User: The target is an antibiotic biosynthesis monooxygenase from Flavobacterium sp. 5, and the binder is a 75-residue minibinder.
Target sequence: MIFYKDLVFDFENFTIVIIKKIKTMKSYCNLSFIIVLVLLFTQSKIYGQKEKTSVKKSNATEMENQDTTTNTVYFIDKFYVPKSSVNEFKQKANYNRTFIKTLAGYINGEAFEQTDTLGNLTILTIATWENQEYLDNAKSMIQAEFKRAHFNPTEFYQRLNIKLERGVYQELVE
Starting binder sequence: NDDDEEKEEMKEILLETLQALLANELEHIRKYRAVKAAQKGDDDEEAKEAMAETAEAIKAIKESIEIVKGLQKQL

The two are predicted to dock like this:
Amino acid sequence: MIFYKDLVFDFENFTIVIIKKIKTMKSYCNLSFIIVLVLLFTQSKIYGQKEKTSVKKSNATEMENQDTTTNTVYFIDKFYVPKSSVNEFKQKANYNRTFIKTLAGYINGEAFEQTDTLGNLTILTIATWENQEYLDNAKSMIQAEFKRAHFNPTEFYQRLNIKLERGVYQELVE
Amino acid sequence: NDDDEEKEEMKEILLETLQALLANELEHIRKYRAVKAAQKGDDDEEAKEAMAETAEAIKAIKESIEIVKGLQKQL
């Protein structure tokens, strides 16, 4: 699946949408003001014209290698799915996998399956993220999407008799 | 009630704002890496200038991210 190009181009449009949402709010005026300032400040730094004094700025340009080095994390799920639950599970899993591909910091996703002679399914999924911070934000975004869609994963797994083993890993460095 | 509803709406706004800032940060980090990988030696002034501009944008975005995270903690 290919990322939608318009999402990359939409920071200016995102700012407009947030300002409109904030204008309808009656409370939290201080926080609302700060959010607007943050967005406008960020936008000016990303899209602003080069200033006349930029000559001095060229000397302050080196980033630490640490700031650009990835600390890749691997989010690994193992599902044990009874034969009777396979079709319904795969439909929800496909939706969730499609959703996470749109989130900041997603690098790659792999899924592997094994079916026993009775038709029971074991699935191993690996989602690769730029670092722990991006994974943590992705988890928050996923929880918000579940709430919007009225989806309760705990109830879903219990109803379908699905077992889940979950962990977060880093690459083994020799 | 109305205050609880606006609180949840503000939490959602902060989360969406953080997502947008993180996406922009990563885009600029990847740009910085690409320019560095294509650099033609230590005297490539065009690459140095592009890296400098990108690094300044990344720094501004990181500062904005920390501000938004601070606002999330207030809720």
The first design carries two mutations, E to A at position 16 and A to Y at position 52. How does it compare with the starting design, our first baseline?

Advisor: One caution first: every structure and binding effect here is a model's prediction, and experiments could disagree. The pair is predicted to be neutral, so the baseline stays. On the binder's helix 1, E16 sits against the target's F14 and forms a salt bridge with its K21. A16 keeps F14 and adds Y4, while the binder's E9 picks up the K21 salt bridge, which may offset the lost charge. On helix 2, Y52 gains contacts with the target's K56 and M63, where A52 made almost none.

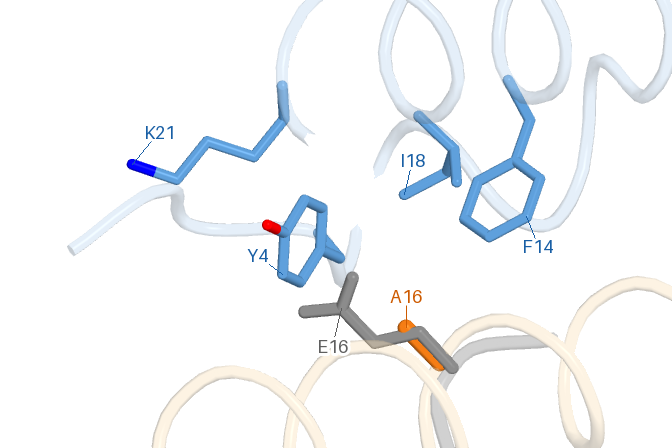
E to A at position 16, with the old side chain in gray, the new one in orange and target residues Y4, F14, I18 and K21 in blue. Only one of the repeated predictions is pictured each time, with dashes for its possible hydrogen bonds; the discussion ignores those that don't recur across predictions.

User: Next is Y to F at position 32, on helix 1. Does the ring need its hydroxyl?

Advisor: Apparently not: this mutation is predicted to be neutral. Y32 rests on the target's M63 and T68; F32 still touches M63 and swaps T68 for A60 and E64. The aromatic ring is kept, which probably explains why so little changes. The baseline is still the starting design.

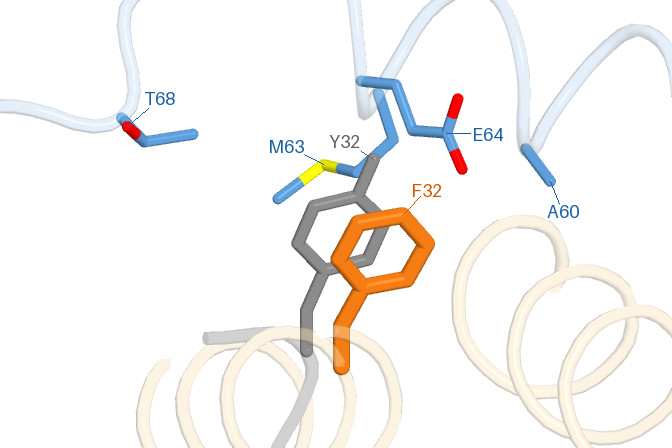
Y to F at position 32, near target residues A60, M63, E64 and T68.

User: What about M to I at position 10, near the start of helix 1?

Advisor: Neutral again, by prediction, and not carried forward. M10 reaches the target's M25, L31 and I35. The shorter I10 keeps the first two and loses I35, but the binder's I13 now touches I35. One nonpolar residue may be standing in for another.

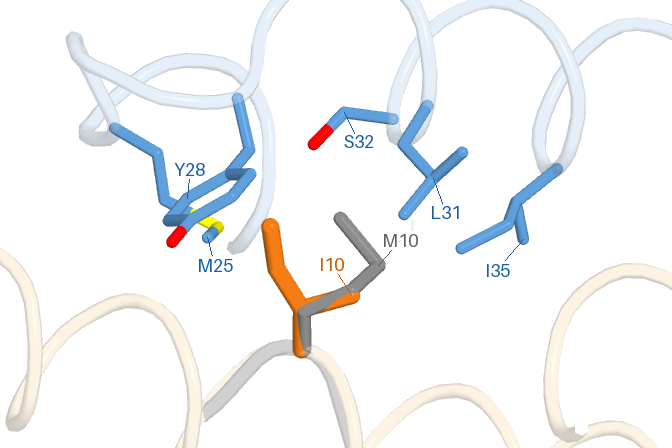
M to I at position 10, with target residues M25, Y28, L31, S32 and I35.

User: Now two mutations together: E to D at position 27 on helix 1, and L to D at position 75, in the loop at the C-terminus.

Advisor: That design is predicted to be strongly deleterious, and the baseline stands. E27 touches the target's V8, and L75 lies against Y28 and L31. The model finds no reliable placement for the variant, so there are no new contacts to compare. Putting a charge in place of L75's nonpolar side chain is a plausible cause, but the two mutations were not separated.

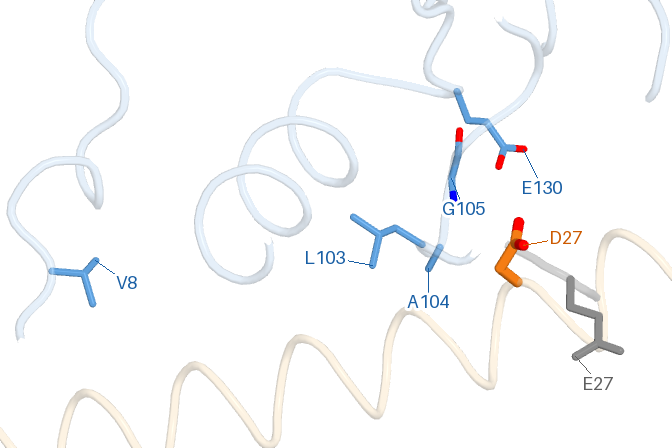
E to D at position 27, near target residues V8, L103, A104, G105 and E130.

User: Then N to E at position 24, midway along helix 1?

Advisor: It is predicted to be beneficial, and E24 joins the baseline. N24 only grazes the target's F11 and I46, whereas E24 makes fuller contact with both. The longer side chain probably helps it reach them. Elsewhere, the binder's R33 gains a hydrogen bond to the target's T70.

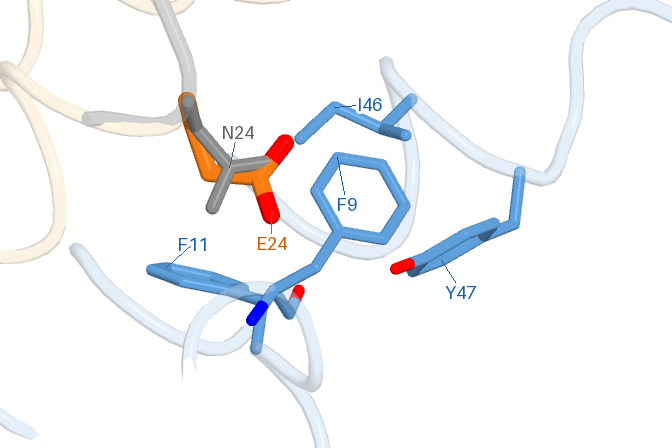
N to E at position 24, beside target residues F9, F11, I46 and Y47.

User: With E24 in place, consider L to F at position 15 on helix 1 together with I to W at position 67 on helix 2. Is more bulk useful?

Advisor: Not in this combination, which is predicted to be deleterious. L15 touches the target's S140 and M141, but F15 keeps only M141. W67 holds I67's contact with V38 and adds I34. Meanwhile the binder's E8 loses its salt bridge with K147. The larger rings may fit poorly, though the design can't say which one matters more. The baseline is unchanged.

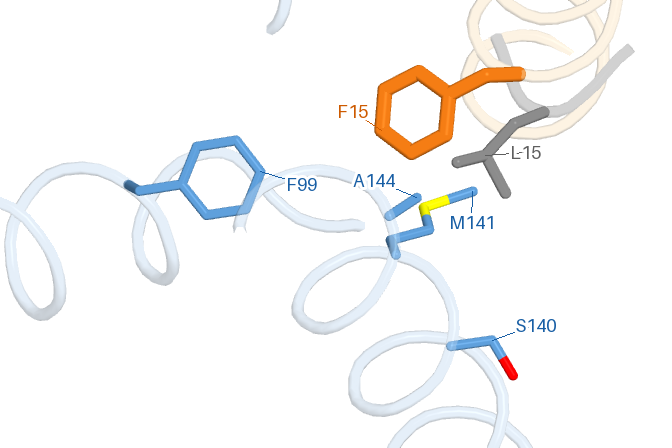
L to F at position 15, near target residues F99, S140, M141 and A144.

User: How does A to T at position 60, on helix 2, do?

Advisor: It is expected to be neutral. A60 and T60 both sit against the target's F41 and K45, so the slightly larger, more polar side chain leaves the local contacts as they were. Small shifts nearby, such as the binder's L21 losing T42, come with no clear change in predicted binding. A60 remains in the baseline.

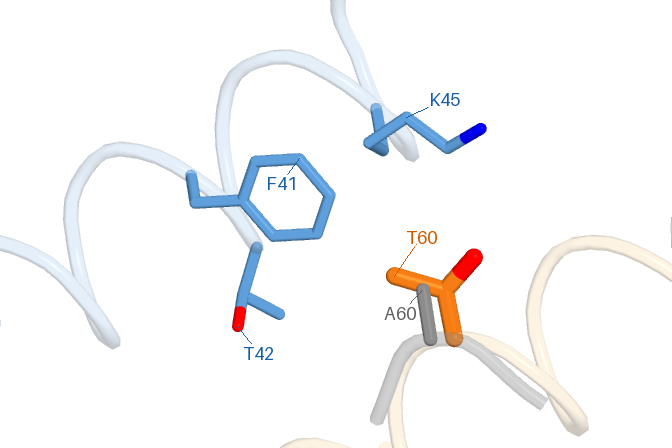
A to T at position 60, with target residues F41, T42 and K45.

User: And K to R at position 69, also on helix 2?

Advisor: The prediction is neutral here too, and K69 stays. Either residue forms a salt bridge with the target's E133. Both are positively charged, so the swap preserves the main interaction.

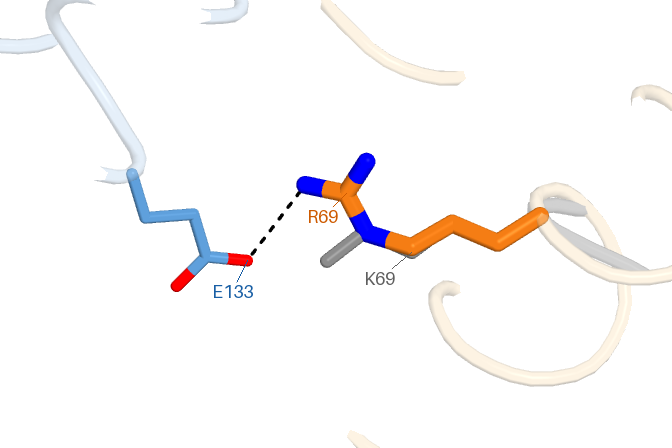
K to R at position 69, facing target residue E133.

User: A to R at position 23 puts a long, charged side chain on helix 1. What happens?

Advisor: It is predicted to be neutral, despite new contacts. A23 only brushes the target's A104; the R23 side chain settles against A104 and hydrogen-bonds to the backbone of T102. The binder's L15 loses S140 at the same time, which might offset part of the gain, but the contacts don't settle the matter. The baseline keeps A23.

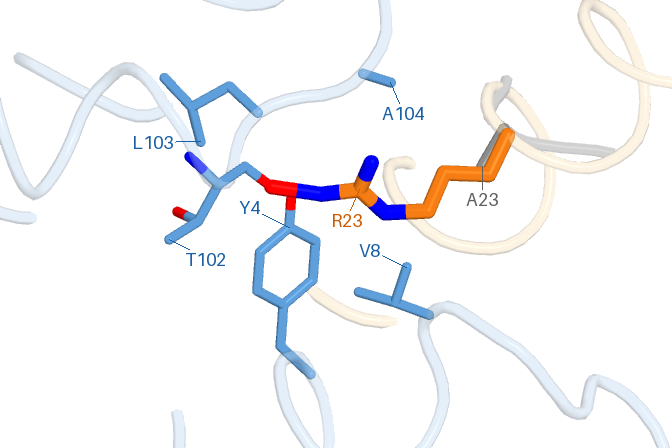
A to R at position 23, near target residues Y4, V8, T102, L103 and A104.

User: Position 16 comes up again, now E to L, paired with L to Q at position 18. Both are on helix 1.

Advisor: This pair is predicted to be neutral, so neither mutation is kept. L16 gives up E16's salt bridge with the target's K21 but touches I2, Y4, L7 and F14. As in the first design, the binder's E9 takes up a salt bridge with K21. Q18 hydrogen-bonds to N137, which L18 barely meets. Nonpolar gains may be balancing the lost charge, though the two effects can't be separated.

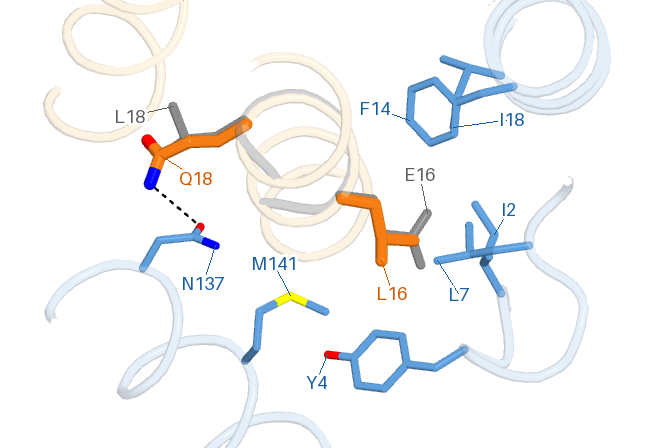
E to L at position 16 and L to Q at position 18, with target residues I2, Y4, L7, F14, I18, N137 and M141.

User: What does A to G at position 20, in the middle of helix 1, do?

Advisor: It is predicted to be beneficial, and G20 joins E24 in the baseline. A20 sits against the target's F11 and F14, while G20 has only faint contact with F9, F11 and F14. The gain therefore isn't in local contact. The binder's M10 adds Y28, and I13 exchanges I18 for I22 and M25. Removing a side chain may let the helix settle better against the phenylalanines.

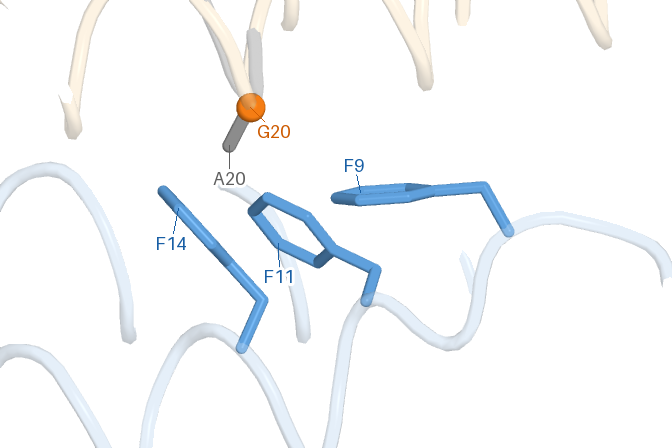
A to G at position 20, beside target residues F9, F11 and F14.

User: Against that baseline, take E to A at position 6, near the start of helix 1, with A to V at position 55 on helix 2.

Advisor: The two together are predicted to be neutral. E6's side chain hydrogen-bonds to S27 and to the backbone of K26 and S27; A6 keeps only a contact with Y28. V55 trades A55's contact with N59 for one with M63. Those E6 hydrogen bonds may be worth little, unless V55 is making up for their loss. The baseline is unchanged.

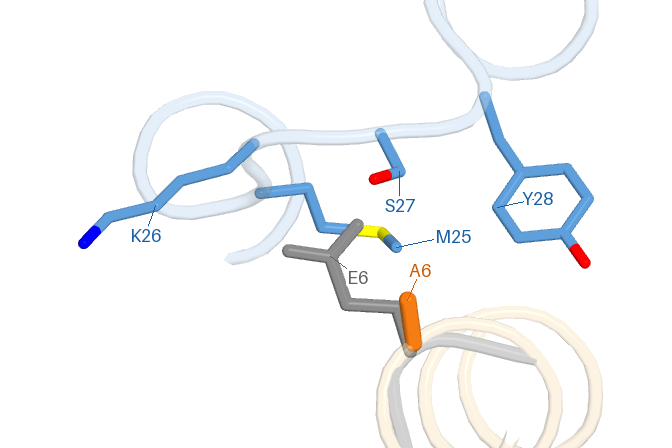
E to A at position 6, near target residues M25, K26, S27 and Y28.

User: Position 10 returns, this time M to V.

Advisor: V10 is predicted to be deleterious, so M10 stays. In the current baseline, M10 reaches the target's M25, Y28, L31 and I35, and V10 keeps only M25 and L31. The binder's E6 also loses its hydrogen bonds to the backbone of K26 and S27. The shorter side chain probably covers too little of this nonpolar patch.

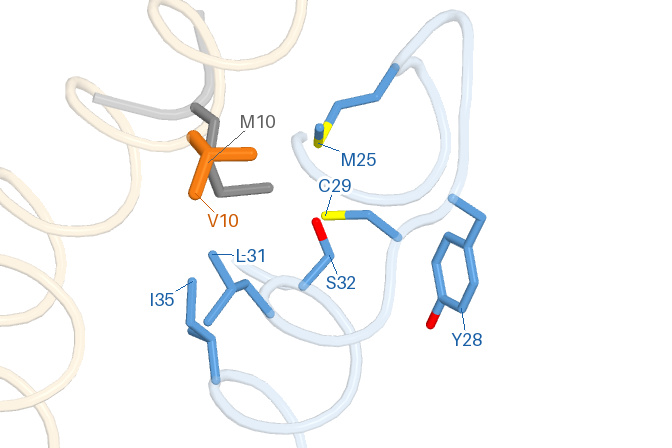
M to V at position 10, with target residues M25, Y28, C29, L31, S32 and I35.

User: What about L to A at position 26, further along helix 1?

Advisor: It is predicted to be deleterious, and L26 is retained. L26 lies against the target's E130 and Y134. A26 loses E130 but keeps Y134, and its backbone now hydrogen-bonds to Y134. That extra bond apparently doesn't repay the lost side-chain bulk.

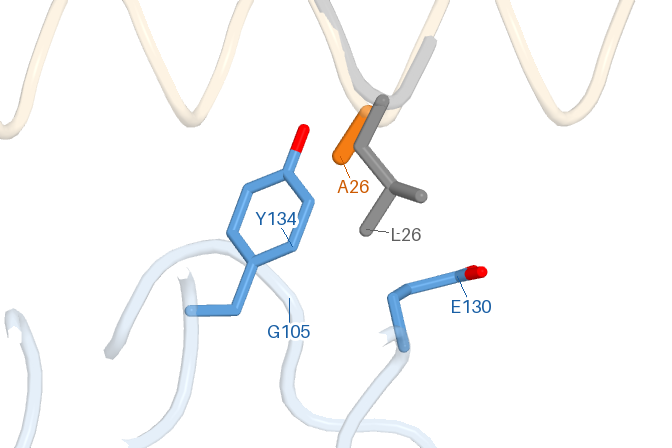
L to A at position 26, near target residues G105, E130 and Y134.

User: And L to D at position 14, on helix 1?

Advisor: This one is predicted to be strongly deleterious, and the baseline holds. L14 sits against the target's I35. With D14, the model no longer places the binder dependably. A negative charge is a poor match for a nonpolar neighbor, which is the likely reason.

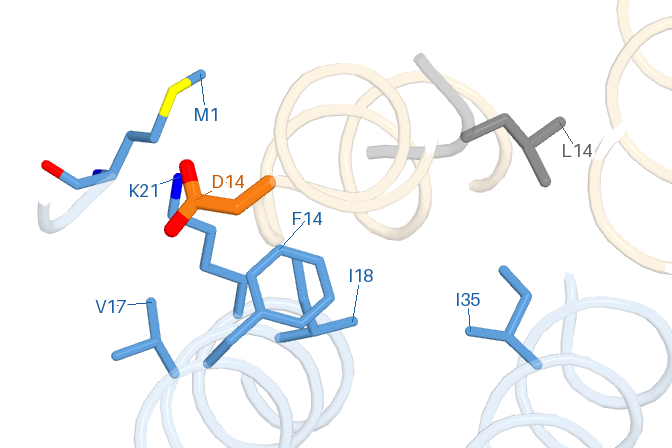
L to D at position 14, with the variant laid onto the earlier design's pose beside target residues M1, F14, V17, I18, K21 and I35.

User: Now position 6 again, with E to P on its own.

Advisor: P6 is predicted to be neutral and isn't adopted. As with A6, the hydrogen bonds to S27 and to the backbone of K26 and S27 disappear, leaving contact with Y28. With no second mutation involved, this supports the idea that those bonds add little to predicted binding.

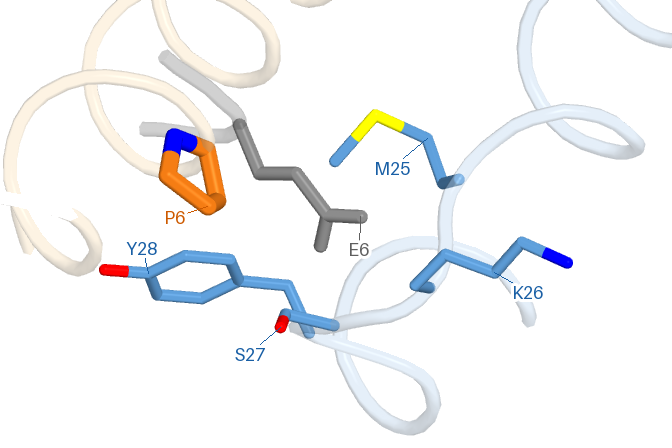
E to P at position 6, near target residues M25, K26, S27 and Y28.

User: How about L to V at position 71, towards the end of helix 2?

Advisor: It is predicted to be deleterious, so L71 stays. L71 touches the target's I34; V71 touches both I34 and L31, so its own contacts don't explain the loss. The binder's E6 and M10 both lose Y28, which hints at a small shift in how the helices sit.

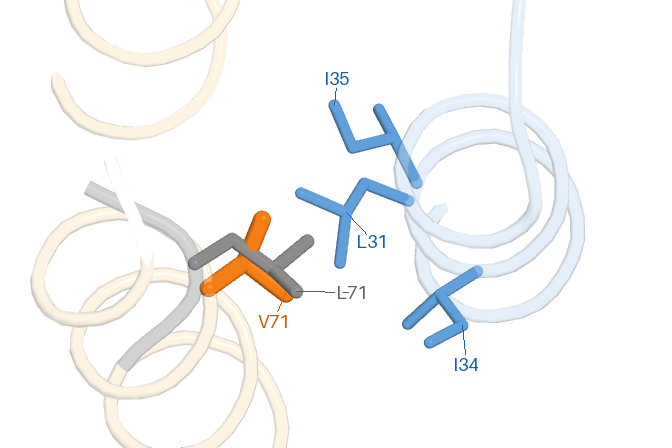
L to V at position 71, with target residues L31, I34 and I35.

User: Last, Q to H at position 19 with E to K at position 27, both on helix 1.

Advisor: Together they are predicted to be beneficial, and both enter the baseline. H19 keeps Q19's contacts with the target's L103, A104 and M141 and its hydrogen bond to N137, then adds Y4 and a hydrogen bond to the backbone of A104. K27 keeps E27's hydrogen bond to the backbone of F9 and gains contact with D6, where its positive charge probably suits the acidic residue. The credit can't be divided between them.

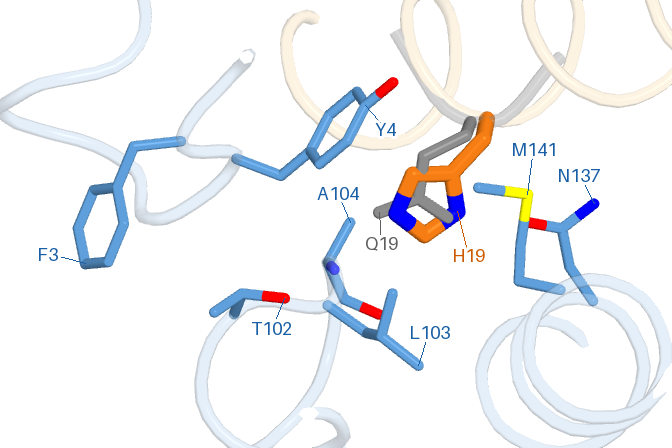
Q to H at position 19, near target residues F3, Y4, T102, L103, A104, N137 and M141.

User: Which design is best overall?

Advisor: The last one, which combines N24E, A20G, Q19H and E27K. Its predicted binding is far better than the starting design's.
Final binder sequence: NDDDEEKEEMKEILLETLHGLLAEELKHIRKYRAVKAAQKGDDDEEAKEAMAETAEAIKAIKESIEIVKGLQKQL

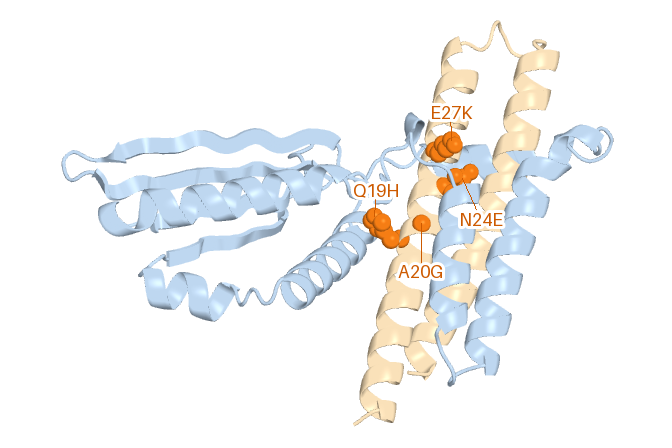
The whole final complex, with the target in pale blue, the binder in pale orange and the side chains that differ from the start as orange spheres.

User: So what does this target want from a binder?

Advisor: The predictions favor a nonpolar face on the binder. L14 and M10 on helix 1 and L71 on helix 2 meet the target's M25, Y28, L31, I34 and I35. Position 14 should avoid negative charge. Position 10 tolerates I but not V, although those were tried in different baselines, and position 71 prefers L to V. Further along helix 1, position 26 needs more bulk than alanine beside E130 and Y134.

Near the target's F9, F11 and F14, glycine is favored at position 20, and E is favored over N at position 24, against F11 and I46. H19 and K27 look useful as a pair, with K27 and R30 both near the acidic D6. Adding bulk at 15 and 67 together is best avoided, as is the pairing of D27 with D75, though the blame within each pair is unresolved.

Other positions look forgiving. Position 69 accepts either positive residue opposite E133, position 32 accepts Y or F, and position 6 can lose its hydrogen bonds. More contacts alone are no guarantee: R23 adds some without a predicted gain, while G20 gives some up and is still favored.